# Minibinder edits against a Streptosporangium STAS domain-containing protein

Target sequence: MQVVQEPSSFEVNSTRGDDTLIILASGELAYQRTEEMRTEIDKAWQNPQPALMIIDVSSVVFCDATGLCELTRALQLSRSASVRLILTGAQGNLRHLLTITGLDRIFQTSPSTTEALKSA

Starting binder: MSEEERYEASFSMLYKVLDKLKKKADSEEEVQEKFARILADLSKYPNDPDAFEAAAERVIREV

Structure prediction before any mutation:
């Protein structure tokens, strides 16, 4: 049994299986926190480069313009390397931002990482 | 700055860029791809709010 601590304003972690890299973000993907996400992605990206990257944002509760900037940077990184990117679990204001900006037409999305992994 | 104010400021900047792109582009697809590229380029400024805003204003002016 794990004691649940009060979540920080932002956390990012990565896990890797075979050719799939999973980035798990939680909290506020916003100003001053996007560098943490960039650093985690860039570290986890190498050795070896994945065939599929999943960015799971199901626990992101707030996202601003700088957060969208980092997500599009990750998209450009994946495109330049011919790596698939699936954004999973977008909800709340992040889902709204993706819809009103039309970025939901550019990102491949899935309702959950579990669903994305089934289709991989 | 309150969470609501941060959210509204972000929307204002995003909409200004998007609106300018819509006025110049030949298609909706072109708008979305250029918008994504612009946002990716702006990602290099996330820890300096003054630099981020200055870069965003340049992008808005130049689009």

All structures and binding effects described here are computed, not measured.

## The end of binder helix 2

The first candidate is R37Q/P46V/N47D. In helix 2, R37 grazes target Q76 and P46 grazes target Y31, Q32, T34 and R38; loop residue N47 hydrogen-bonds to target E35. Against the starting binder, this candidate likely loses on binding. It docks differently, with Q37 free and V46 and D47 near target T101, where D47 also reaches target R105. The starting binder remains the parent sequence, the best design so far.

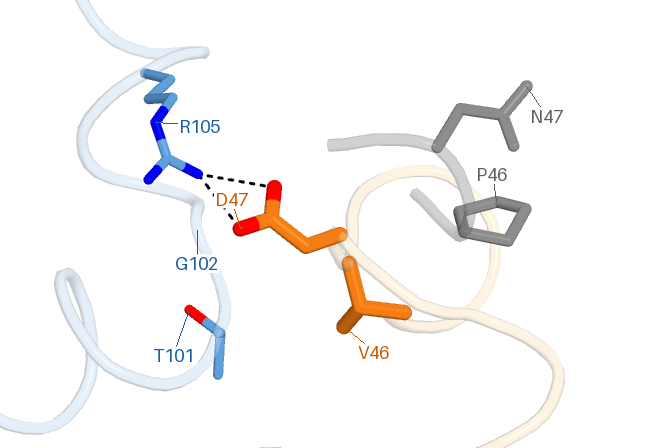
P46V and N47D by target T101, G102 and R105, with the old binder overlaid on the new pose (old side chains gray, new orange, target blue). Throughout, dashed lines are the polar contacts of just the one model drawn; only those that persist from model to model count as bonds in the text.

P46V/N47D/A56V pairs the same proline and asparagine edits with one at A56, a helix 3 residue without steady target contact. With these edits, the complex is predicted to be more stable, and this becomes the parent sequence. V46 packs against target T66 and C69, while D47 forms a salt bridge with target R38 despite the like-charged target E35 nearby. V56 stays off the target. The new contacts plausibly help, but the previous candidate shows that this pair does not guarantee them.

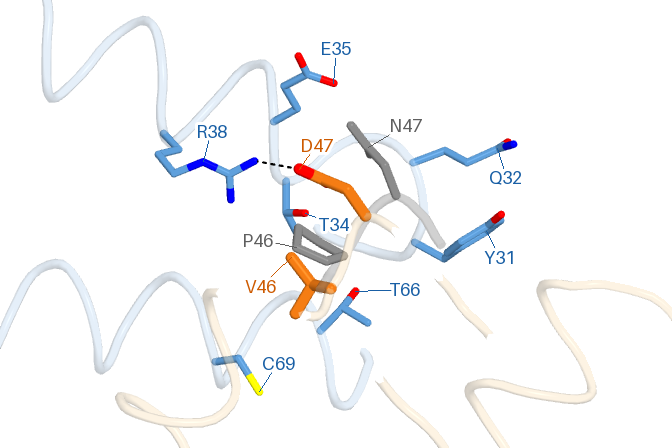
P46V and N47D near target Y31, E35, R38, T66 and C69.

## Helices 1 and 2 across the central face

F11E replaces a helix 1 ring that rests on target A65, L68 and L97. In silico, affinity improves, and E11 is carried forward. It hydrogen-bonds to the backbone of target A65, while binder E4 gains contact with target Y31. A65 begins a helix, where exposed backbone NH groups typically welcome a carboxylate, which may outweigh the lost hydrophobic packing.

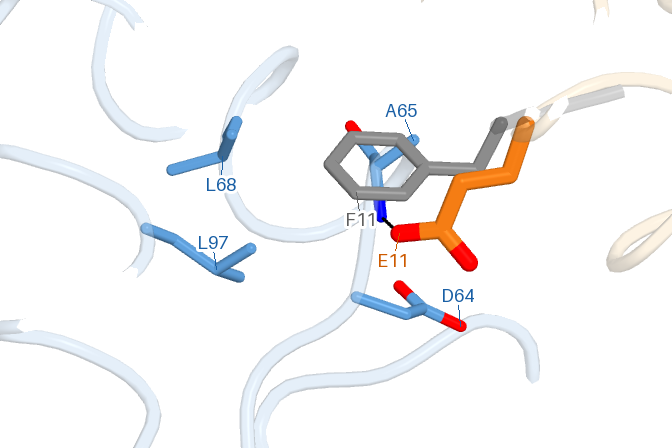
F11E among target D64, A65, L68 and L97.

F35E/R37L/L39F alters helix 2, where F35 lies on target T101, R37 brushes target Q76, and L39 meets target C69 and T72. By the model's reckoning, it is a much weaker binder than the parent sequence. F39 reaches additional residues, but E35 of the binder hardly engages the target. Placing a charge beside nonpolar target L103 may contribute.

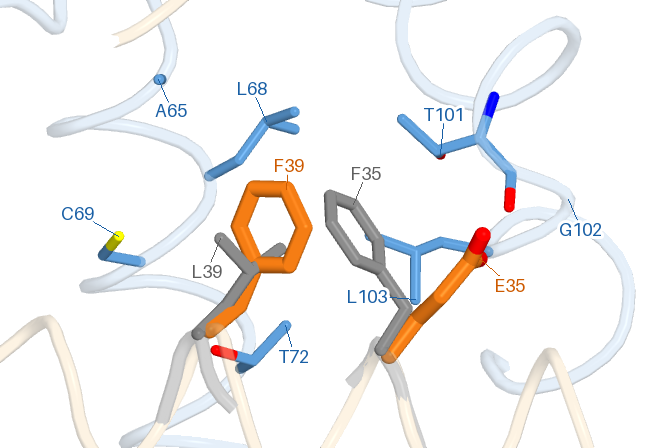
F35E and L39F near target L68, C69, T72, T101 and L103.

E11W replaces the glutamate bonded to the target A65 backbone. It amounts to a predicted downgrade in binding. Tryptophan covers target A65, L68, L97 and T101 but loses the hydrogen bond, suggesting that broader packing is no substitute here.

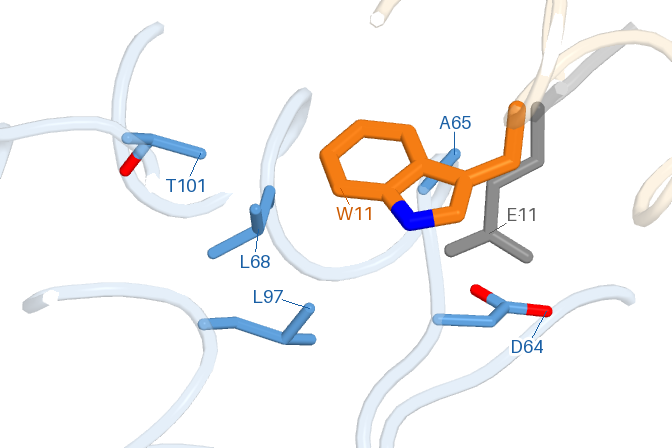
E11W among target A65, L68, L97 and T101.

Q32W edits a helix 2 glutamine lying against target G102, R105 and I106. This binder is expected to bind far less avidly than the parent sequence. Tryptophan touches the same residues, but the pose shifts and binder E4 and Y7 leave target Y31. The ring may be too bulky for this site.

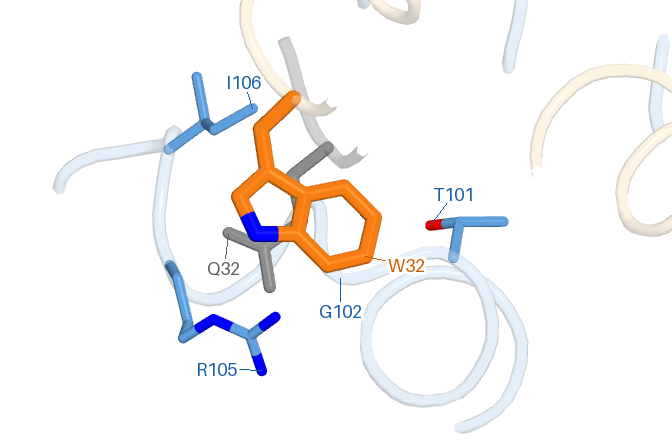
Q32W beside target G102, R105 and I106.

E11F/S12K/E28K changes the glutamate at target A65, the non-contacting S12, and binder E28, which skims target R105. Against the parent sequence, it likely loses on binding. F11 recovers its original packing without the hydrogen bond, and neither lysine holds a contact. The loss fits the earlier preference for glutamate, although K28 also removes a charge complementary to target R105.

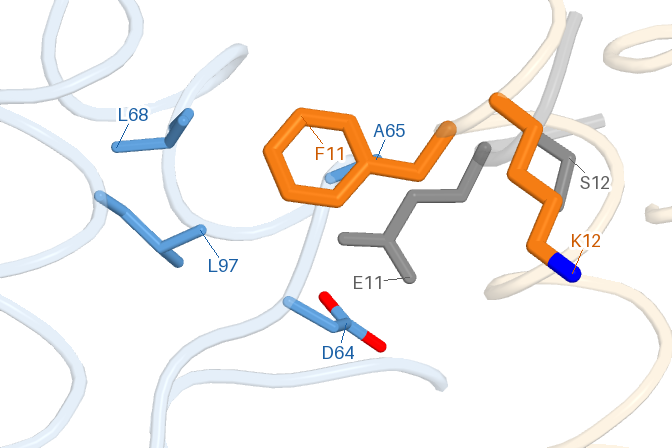
E11F and S12K, with target D64, A65, L68 and L97.

E4L/E11M/F35Y changes residues that contact target Y31, A65 and T101, respectively. The resulting complex is predicted to be much less stable. L4 lets go of the target, M11 packs without hydrogen bonding, and Y35 adds contact with target L103. The first two changes are plausible causes, though neither is isolated.

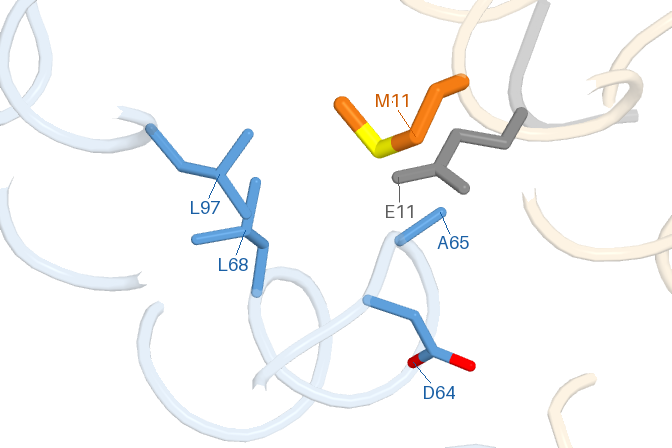
E11M near target D64, A65, L68 and L97.

L39F now appears alone, replacing the leucine on target C69 and T72. Computed affinity declines relative to the parent sequence. Phenylalanine keeps both partners, but the pose moves and helix 1 loses target Y31. The larger ring apparently fits less well between the two proteins.

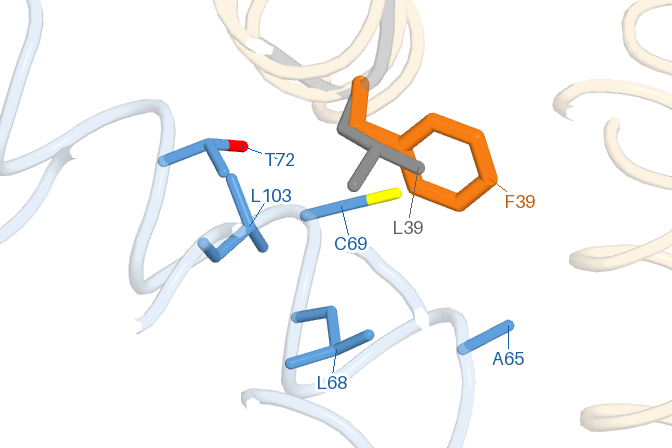
L39F near target L68, C69 and T72.

## Helix 2, its adjoining loop and helix 1

In A36G/R37H/D47E, the outgoing A36 lightly touches target T72, L103 and I106, R37 grazes target Q76, and D47 pairs with target R38. The model rates this a weaker binder. H37 packs on target Q76, but E47 loses the salt bridge while staying near target E35, and binder E11 loses its hydrogen bond. Glycine may also destabilize helix 2.

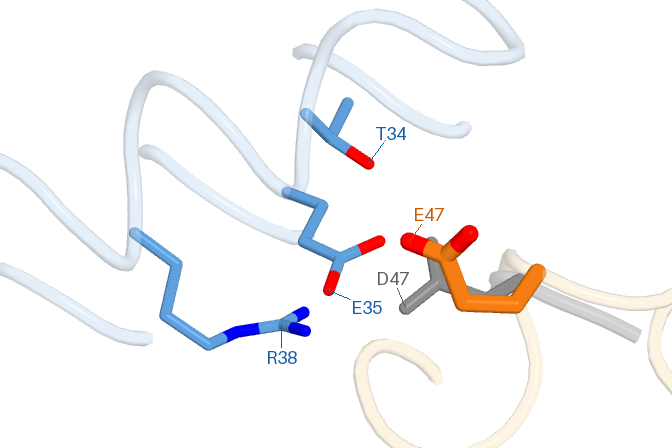
D47E beside target T34, E35 and R38.

E11R reverses the charge facing the target A65 backbone. The prediction is a severe downgrade in binding. No reliable docking arrangement emerges, so contacts cannot be assigned. A positive charge would be expected to suit the start of a helix poorly.

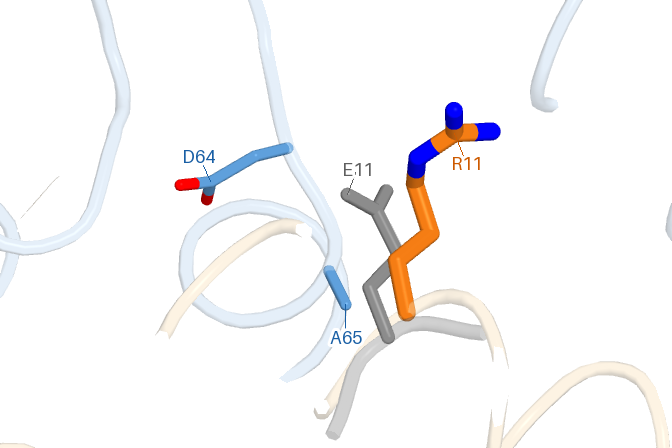
E11R by target D64 and A65, with the variant overlaid on the earlier pose.

E3Y edits a helix 1 residue that only brushes target Y31. The binder is expected to bind less avidly than the parent sequence. Y3 packs against target Y31, but binder E11 loses its hydrogen bond, perhaps a poor exchange for a peripheral contact.

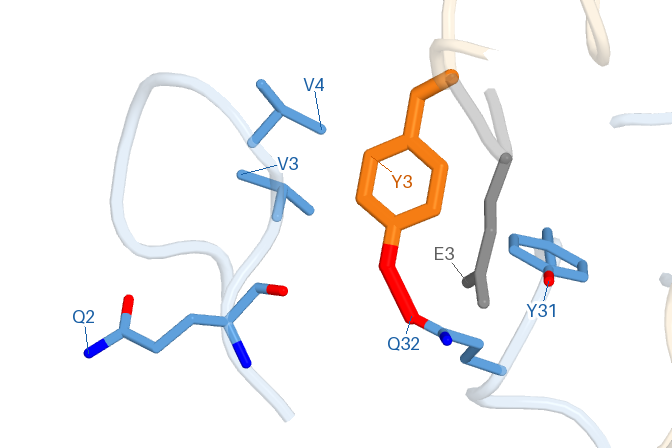
E3Y near target Q2, V3, V4, Y31 and Q32, with the old binder overlaid on the new pose.

K22R/A36V/D47E changes K22, which skims target I100, along with the lightly contacting A36 and the aspartate paired with target R38. It likely loses on binding by a wide margin. R22 remains marginal, and V36 packs on target L75, Q76 and I106. Both the salt bridge and the E11 hydrogen bond disappear again, which may outweigh that packing.

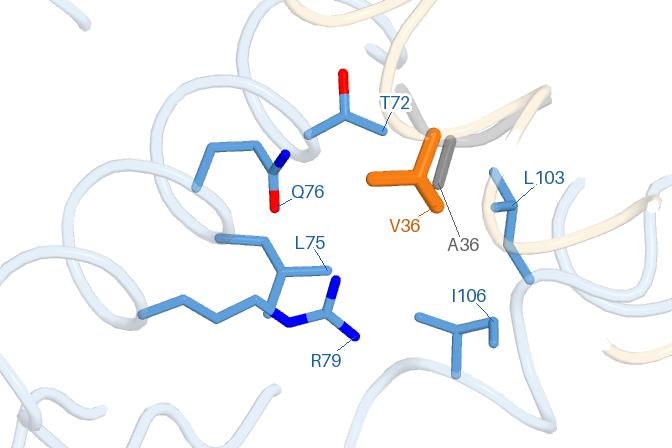
A36V among target T72, L75, Q76 and I106.

L39V/S43H/D47N replaces L39 on target C69 and T72, S43 on target C69 and R73, and D47 at target R38. The modelled complex is far less stable. V39 and H43 retain those partners, while N47 trades the salt bridge for a hydrogen bond to target E35. Binder E11 loses its backbone bond too, so the cost may be shared.

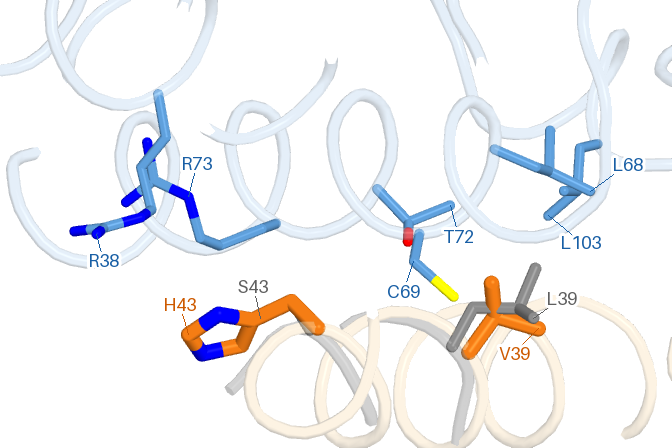
L39V and S43H near target L68, C69, T72 and R73.

Y15L replaces a helix 1 tyrosine in slight contact with target L97, I100 and T101. In silico, affinity declines. L15 packs on target I100, while binder Y7 moves from target Y31 and T66 to F62, N93 and L97. That rearrangement may matter more than the local gain.

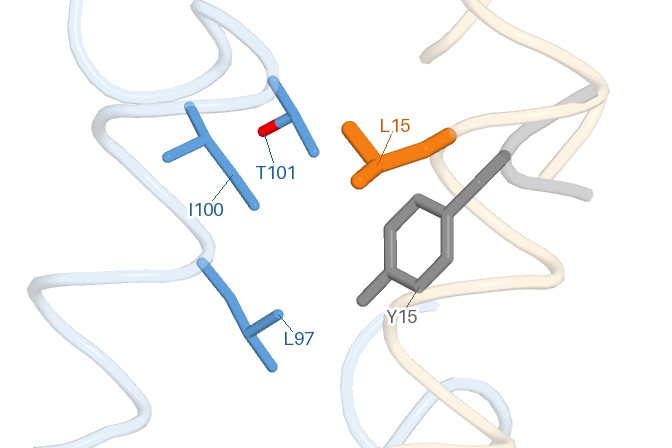
Y15L beside target L97, I100 and T101.

## The starts of helices 1 and 2

E3L/E4K/Q32A changes the glutamates near target Y31 and the glutamine against target G102, R105 and I106. By the model's reckoning, this is a stronger binder, and it becomes the parent sequence. L3 packs on target Y31 and Q32, K4 keeps target Y31, and A32 sits on target G102; binder E28 now packs against target R105. A small residue at 32 may allow a closer fit, although the edits' contributions cannot be separated.

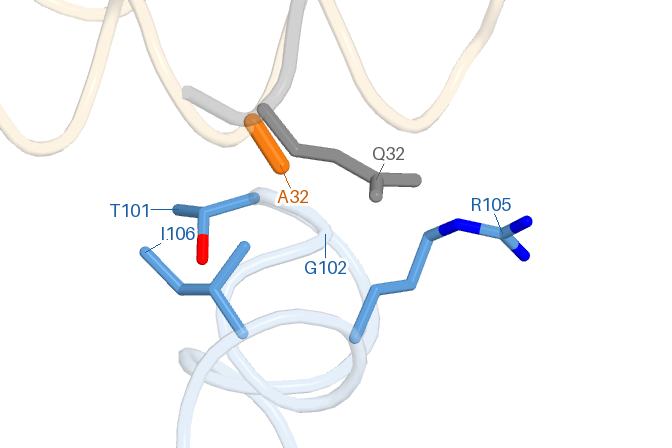
Q32A beside target T101, G102, R105 and I106.

E11N/E33P/D47N removes the carboxylates engaging target A65, R79 and R38. Together, the edits are a large predicted downgrade. N11 keeps the backbone hydrogen bond, but the salt bridges to target R79 and R38 vanish, as does the one between binder E28 and target R105. Lost charge pairing and a helix-disrupting proline are both plausible causes.

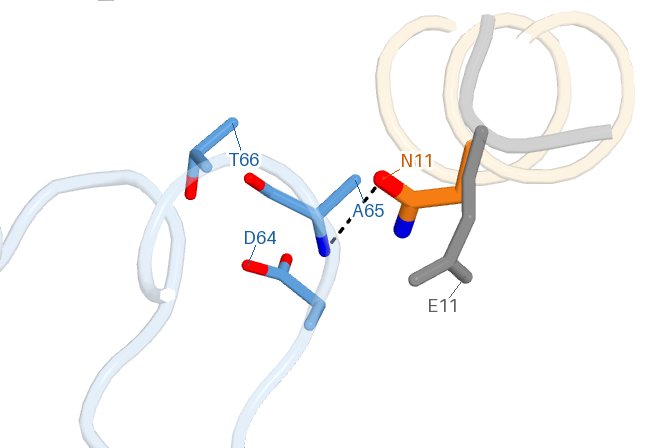
E11N beside target D64, A65 and T66.

E29A/F35I/A36T changes E29, which pairs with target R105, F35 on target T101, and A36 near target T72. This binder is expected to bind much less avidly than the parent sequence. A29 gives up the salt bridge, while I35 and T36 pack on target T101 and T72. Besides the missing charge, the adjacent β-branched residues may strain helix 2.

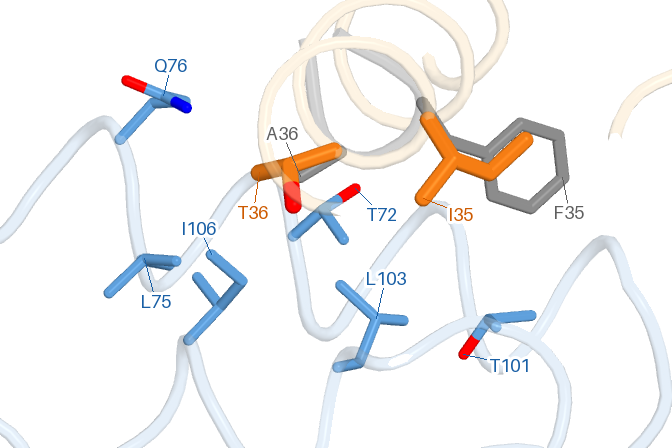
F35I and A36T near target T72, Q76, T101 and L103.

## What the target wants

The best design carries E3L/E4K/F11E/Q32A/P46V/N47D/A56V. It is predicted to bind far better than the starting binder, with a confidently modelled interface.

Final binder: MSLKERYEASESMLYKVLDKLKKKADSEEEVAEKFARILADLSKYVDDPDAFEAAVERVIREV

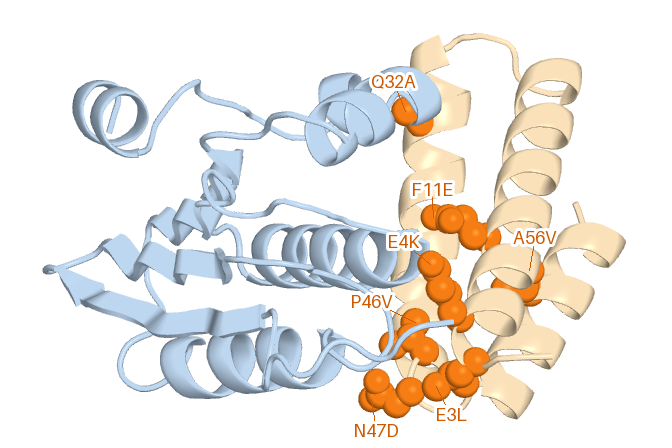
The final complex, with the target pale blue, the binder pale orange and side chains that differ from the start as orange spheres.

The predictions favor glutamate at binder position 11, hydrogen-bonded to the target A65 backbone; this is the only gain traced to a single edit. They also favor acidic residues facing the target's arginines: E28 and E29 at R105, E33 at R79, and D47 at R38. That support comes from contacts and combined edits.

Binder L39 and V46 supply moderate-sized nonpolar packing around target C69, with A40 and S43 along the same target helix. Binder Y15, L18 and F35 cover target I100 and T101, a small A32 sits on target G102, and L3, K4 and Y7 gather at target Y31.

The predictions disfavor aromatic or positive residues at binder position 11, bulky rings at 32 and 39, and, less directly, lengthening or neutralizing D47. Extra local packing repeatedly fails to improve predicted binding when it accompanies a displaced helix 1 or a lost polar contact.